The starting design is a 117-residue nanobody that sets all three of its CDR loops against a largely helical face of a plasmid stabilization protein from Methanobacteriaceae. Every structure and outcome here is a model's prediction, unverified by experiment.

Target: MNYKLFEHDKAKKFFKKHEKNKKLLLRINKEYKNILKNPFNSAYKELNSVKCPKCHRARVGNYRIIFYISERKGFIEIIDIIPRKDDYKLF

Starting nanobody: EVQLVESGGGLVQPGRSLTLSCAASGSDFDVFAMGWYRQAPGKQRELVAAINIEGIKYADSVKGRFTISRDNAKNSIYLQMNSLRPEDTALYYCARLIRLGYPPDYWGQGTQVTVSS

Folding the sequences together gives this model.
Amino acid sequence: MNYKLFEHDKAKKFFKKHEKNKKLLLRINKEYKNILKNPFNSAYKELNSVKCPKCHRARVGNYRIIFYISERKGFIEIIDIIPRKDDYKLF
Amino acid sequence: EVQLVESGGGLVQPGRSLTLSCAASGSDFDVFAMGWYRQAPGKQRELVAAINIEGIKYADSVKGRFTISRDNAKNSIYLQMNSLRPEDTALYYCARLIRLGYPPDYWGQGTQVTVSS
């Protein structure tokens, strides 16, 4: 099944905040492609969180992409992109 | 580095159709945004249509008449131009962007589209 990608506002704000860091943004783009290709890759750890049940995380350097797989709708929802040091703030 | 090669321009009568093509060299084509821009004589270059991983954007002046598409296997984008008008006359450029809203980092040389009787 080919998933479509939907970015939540927090993820869009991340791109705006880092707009001058083209290498970082390109690495995020590459990981979006990887997520769409295989969203169930075991490297994408499921988060055990009341705030985001069944959310997953993907590593990109010092950042994490937080995403949700909406299988019924056929979407990958990019919830947020956060620094590694801030993982605990989500949960 | 990256080369963008446009083709498909020409002289056509009003109301007719043209398809522009742009082939990109290099790897990771599908992670970039791609766009078609045009520049009419004496005017600034303007975005016509763009495509990225999230979707497609069109200039208001071409909505419903032009369609951008992407074939990642061929590292190519296309612009199907229907119901052409004299005001569509311009030099059309293929461009690559890291993300929509950023200046393109690579441009093609352009292909001329002339709509005239």

Residues are numbered sequentially along each chain, with no antibody scheme. In CDR1, D28 and D30 form salt bridges with the target's K30 and K33, the backbone of V31 hydrogen-bonds to target N29, and F32 rests on target L26. In CDR2, I53 meets the target's Y32 and L36, and E54 lies against its L5 and E7. In CDR3, I98 touches target L25 and makes another backbone hydrogen bond to N29, R99 pairs with target E7 while leaning on F15, and Y102 reaches target E19.

Round 1 changes V to W at position 31, which is predicted to impair binding. Valine sits against the target's N29 and K30, whereas the tryptophan variant cannot be placed reliably. The big indole may lack room so close to the helix.

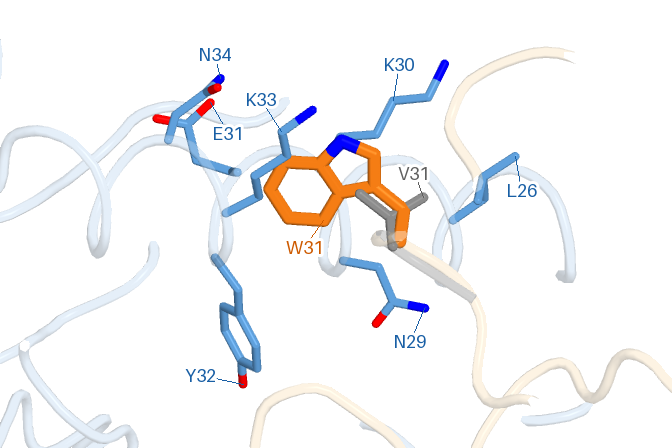
V to W at position 31, overlaid on the earlier pose near target N29, K30 and K33, with the old side chain gray, the new one orange and target residues blue. The close-ups each come from a single predicted structure, whose polar contacts are dashed; the text goes by what most predictions agree on, which may be fewer bonds.

Round 2 tries R to F at position 99, and the expected outcome is a less stable complex. Phenylalanine cannot replace arginine's salt bridge to target E7, and no dependable pose emerges.

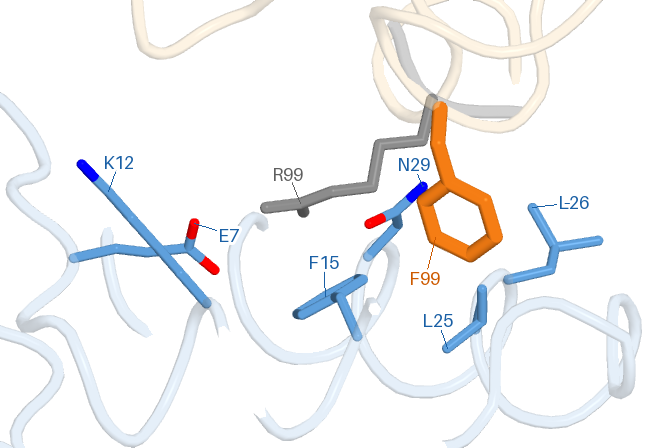
R to F at position 99, overlaid on the earlier pose near target E7, K12 and F15.

In round 3, R to Y at position 99 is compared with the running best, and its modelled binding is judged worse. Tyrosine offers a hydroxyl but no positive charge for target E7, and the placement is again uncertain.

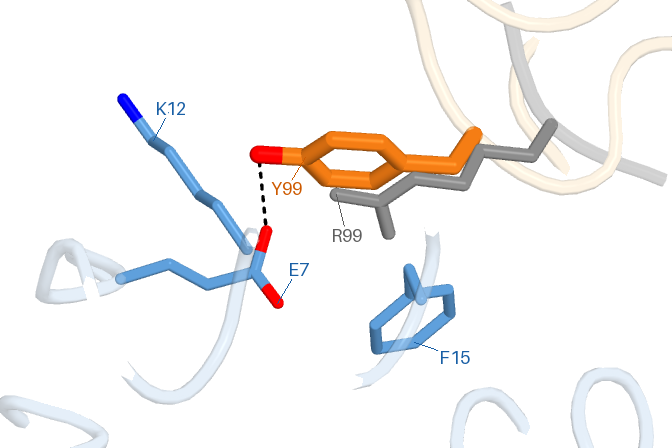
R to Y at position 99, with target E7, K12 and F15.

Swapped in for round 4, R to G at position 99 weakens predicted binding. Glycine has no side chain to reach target E7 or F15, and the pose is unresolved. With large and tiny replacements both losing, arginine's charge and reach probably matter.

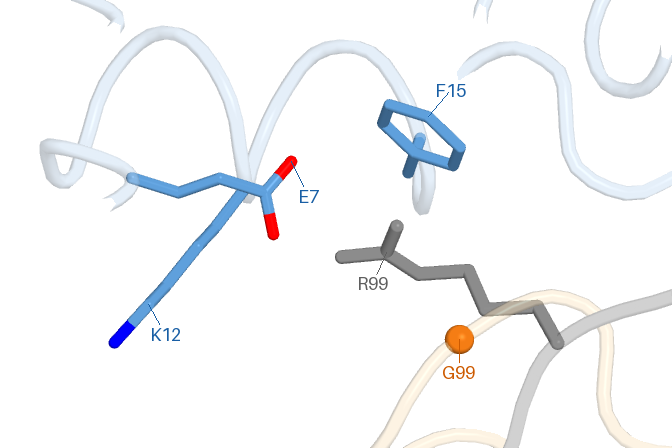
R to G at position 99, with target E7, K12 and F15.

Round 5 pairs D to I at position 30 with F to W at position 32, destabilizing the modelled complex. One substitution removes the charge facing target K33, and the other enlarges the ring on target L26. The variant has no trustworthy pose, and either could be responsible.

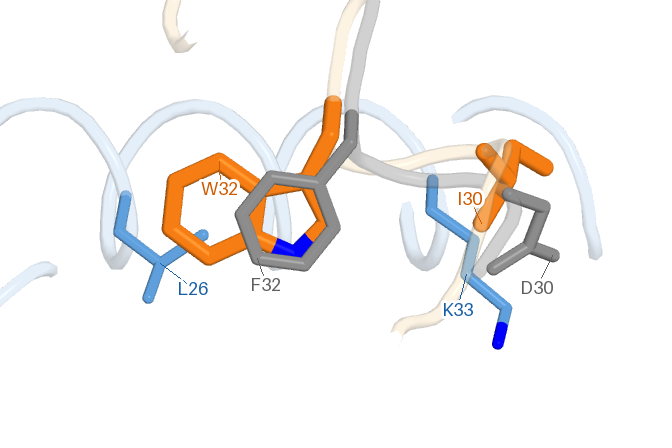
D to I at position 30 and F to W at position 32, overlaid on the earlier pose near target L26 and K33.

Round 6 combines D to W at position 28 with E to N at position 54, and computed binding is worse. Losing the salt bridge to target K30 may outweigh any relief from removing an acid near target E7, but the structure is too uncertain to tell. The starting design remains the running best.

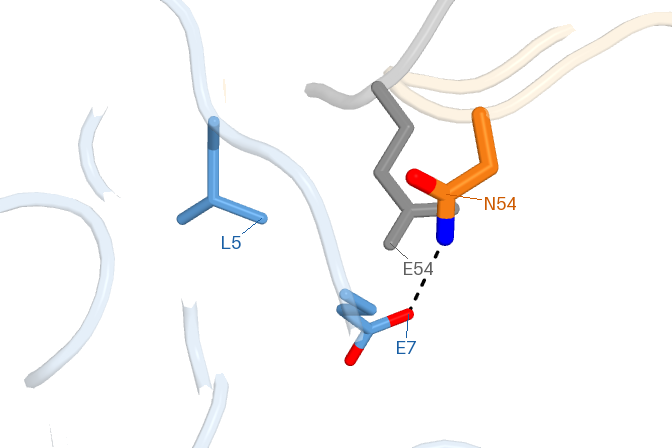
E to N at position 54, with target L5 and E7.

In round 7, Y to F at position 102 boosts predicted binding. Tyrosine touches only target E19, while phenylalanine also reaches F15, K16 and L25. Without its hydroxyl, the ring seems to settle more easily against this partly hydrophobic surface. F102 is carried forward.

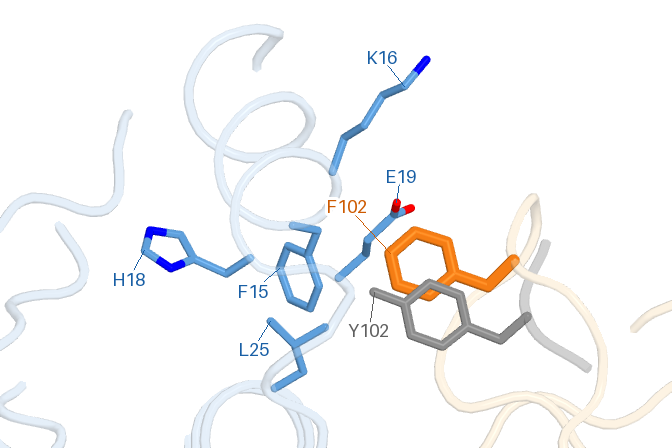
Y to F at position 102, with target F15, K16, E19 and L25.

Round 8 changes E to Q at position 54, and the computed outcome is a more stable complex. In the running best, glutamate hydrogen-bonds to the backbone of target E7 but sits near that residue's negative charge. Glutamine gives up the bond and stays against target L5, so the likely gain is less repulsion from a side chain of similar shape. Q54 is kept.

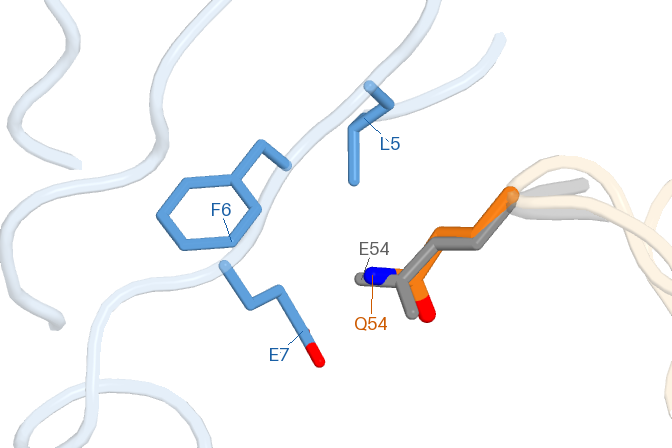
E to Q at position 54, with target L5, F6 and E7.

Round 9 sets D to Y at position 30 against the running best, and predicted binding is far worse. The salt bridge to target K33 disappears, and tyrosine lies on target L36 instead. Binder D28 also loses its bridge to K30, and binder V31 its hydrogen bond to N29. The nanobody appears to shift, and fresh packing by its V31, I53 and I98 does not compensate.

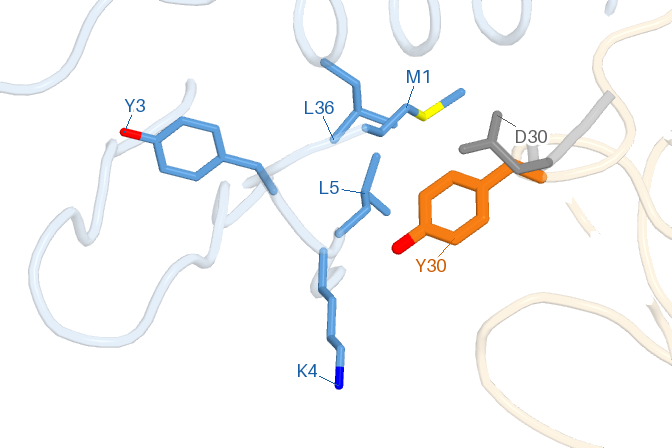
D to Y at position 30, with the old binder overlaid on the new pose near target Y3, L5 and L36.

Introduced together in round 10, F to Y at position 32 and I to L at position 98 strengthen modelled binding. The binder's new Y32 stays on target L26. Leucine retains the contacts with target K22, L25 and N29 and adds L26, perhaps because its branch lies farther from the backbone. Neither substitution can be credited alone, and both join the running best.

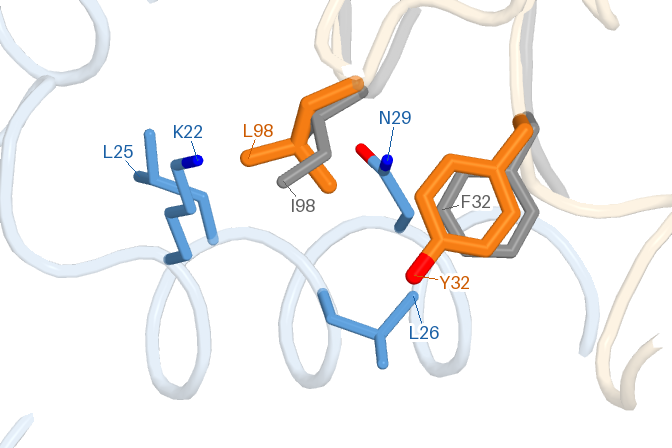
F to Y at position 32 and I to L at position 98, with target K22, L25, L26 and N29.

Round 11 tries Q to V at position 54 with L to I at position 98, and the predicted result is a less stable complex. Glutamine now rests on target L5 and E7, whereas valine only grazes L5. Isoleucine gives up target L26. Packing thins at both sites, so both may contribute.

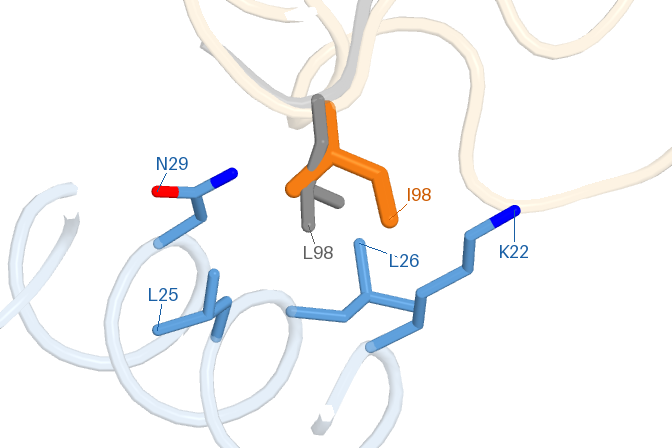
L to I at position 98, with target K22, L25, L26 and N29.

In round 12, L to Y at position 98 is computed to bind worse than the running best. Tyrosine touches the same target residues, K22, L25 and L26, and keeps the backbone bond to N29. The contacts leave this loss unexplained.

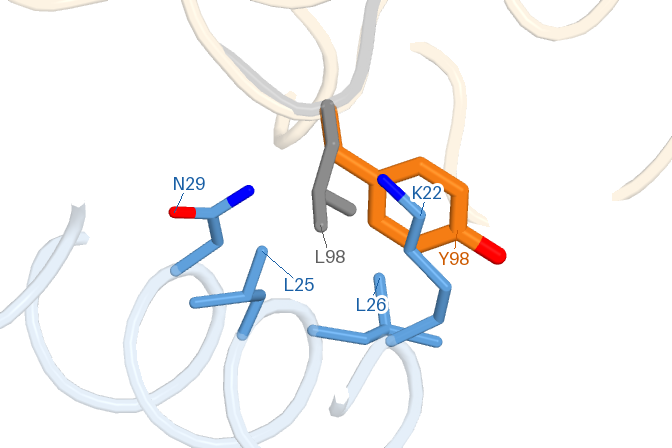
L to Y at position 98, with target K22, L25, L26 and N29.

Swapped in for round 13, D to Q at position 28 impairs predicted binding. The salt bridge to target K30 becomes a hydrogen bond, and binder V31 loses its packing against target N29. A neutral amide is probably a poorer partner for this lysine than an acid.

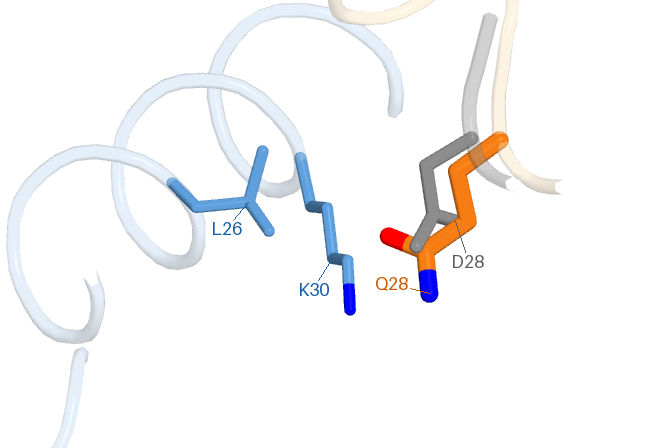
D to Q at position 28, with target L26 and K30.

Round 14 brings V to I at position 31 and L to V at position 98, leaving the complex's expected stability about unchanged. Valine preserves leucine's contacts. Isoleucine trades packing on target N29 and K33 for L26 but keeps the backbone bond, while binder D28 loses packing on target K30 without losing its salt bridge. The intact polar links may explain the tie, and neither substitution is kept.

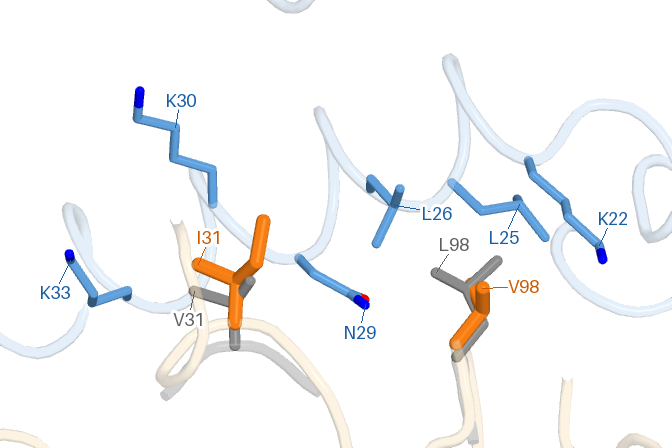
V to I at position 31 and L to V at position 98, with target L25, L26, N29 and K30.

Round 15 combines V to I at position 31 with Q to V at position 54, and modelled binding is judged worse. Position 31 keeps its contacts, but V54 only brushes the target's L5, E7 and Y32. Binder I53 picks up target L5, while D28 loses both its packing and its salt bridge with target K30. V54 also appears in round 11, which makes it a suspect, though it is not tested alone.

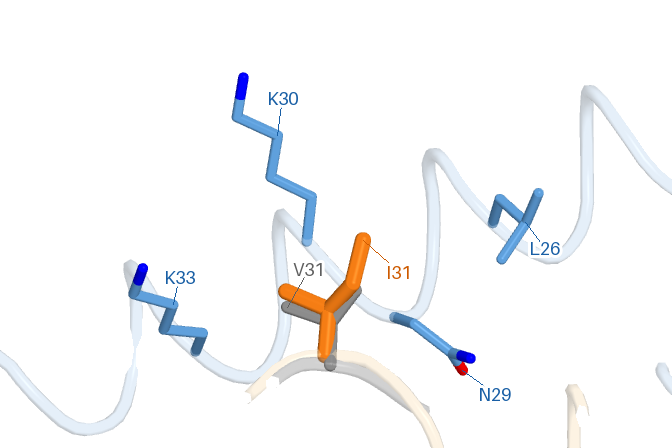
V to I at position 31, with target L26, N29, K30 and K33.

In round 16, N to G at position 52 does not appreciably alter predicted binding. Neither residue touches the target consistently. Neighboring I53 exchanges target K33 and L36 for N29, and binder D28 loses packing on target K30, apparently at little net cost. The running best keeps N52.

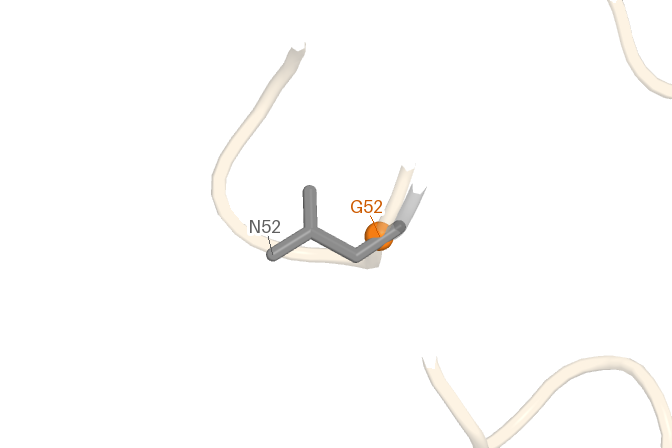
N to G at position 52, with no target residue close enough to draw.

Round 17 changes D to Y at position 28, which destabilizes the computed complex. Tyrosine lies against target K30 and hydrogen-bonds to it, but cannot form aspartate's salt bridge. As with glutamine, the missing charge is the likely cause.

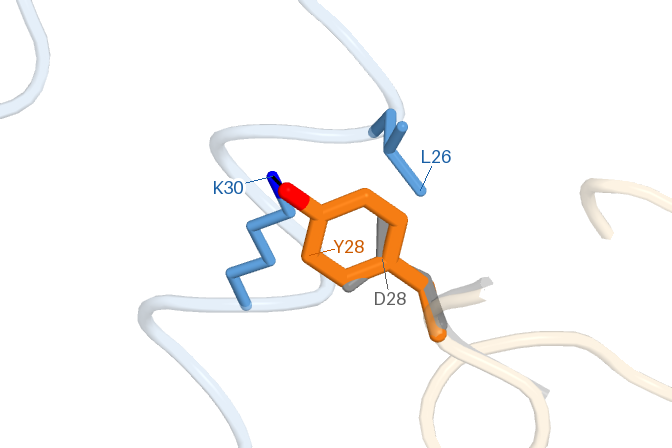
D to Y at position 28, with target L26 and K30.

The best design overall comes from round 10 and differs from the start by Y32, Q54, L98 and F102. It is predicted to bind far better than the starting nanobody, with moderate confidence in the modelled interface.

Final nanobody: EVQLVESGGGLVQPGRSLTLSCAASGSDFDVYAMGWYRQAPGKQRELVAAINIQGIKYADSVKGRFTISRDNAKNSIYLQMNSLRPEDTALYYCARLLRLGFPPDYWGQGTQVTVSS

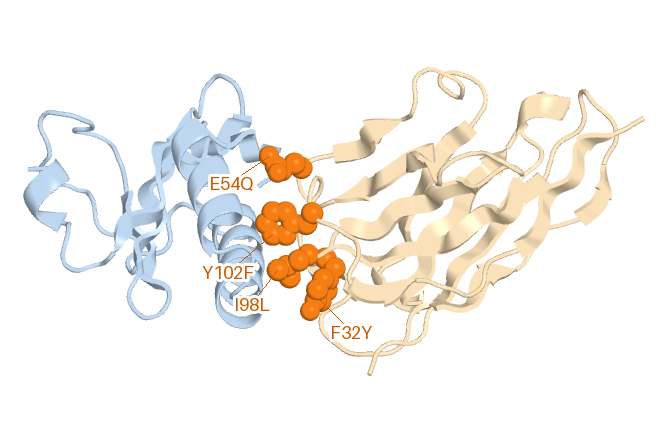
The whole final complex, with the target pale blue, the binder pale orange and the side chains that differ from the start as orange spheres.

Against this target, the predictions favor a binder with complementary charges: aspartates at positions 28 and 30 for the target's K30 and K33, and arginine at 99 for its E7. Position 54 also lies near E7 and does best with neutral glutamine, which is long enough to rest on target L5.

Close packing supplies the rest. The models favor phenylalanine at 102 against target F15 and L25 and, as a pair, tyrosine at 32 and leucine at 98 around target L26. Positions 31 and 98 hold target N29 through their backbones and suit aliphatic side chains, with I31 plus V98 doing about as well as V31 plus L98. The predictions argue against bulky aromatics at those two positions, an acid or possibly a short valine at 54, and any trade of a salt bridge for a neutral contact.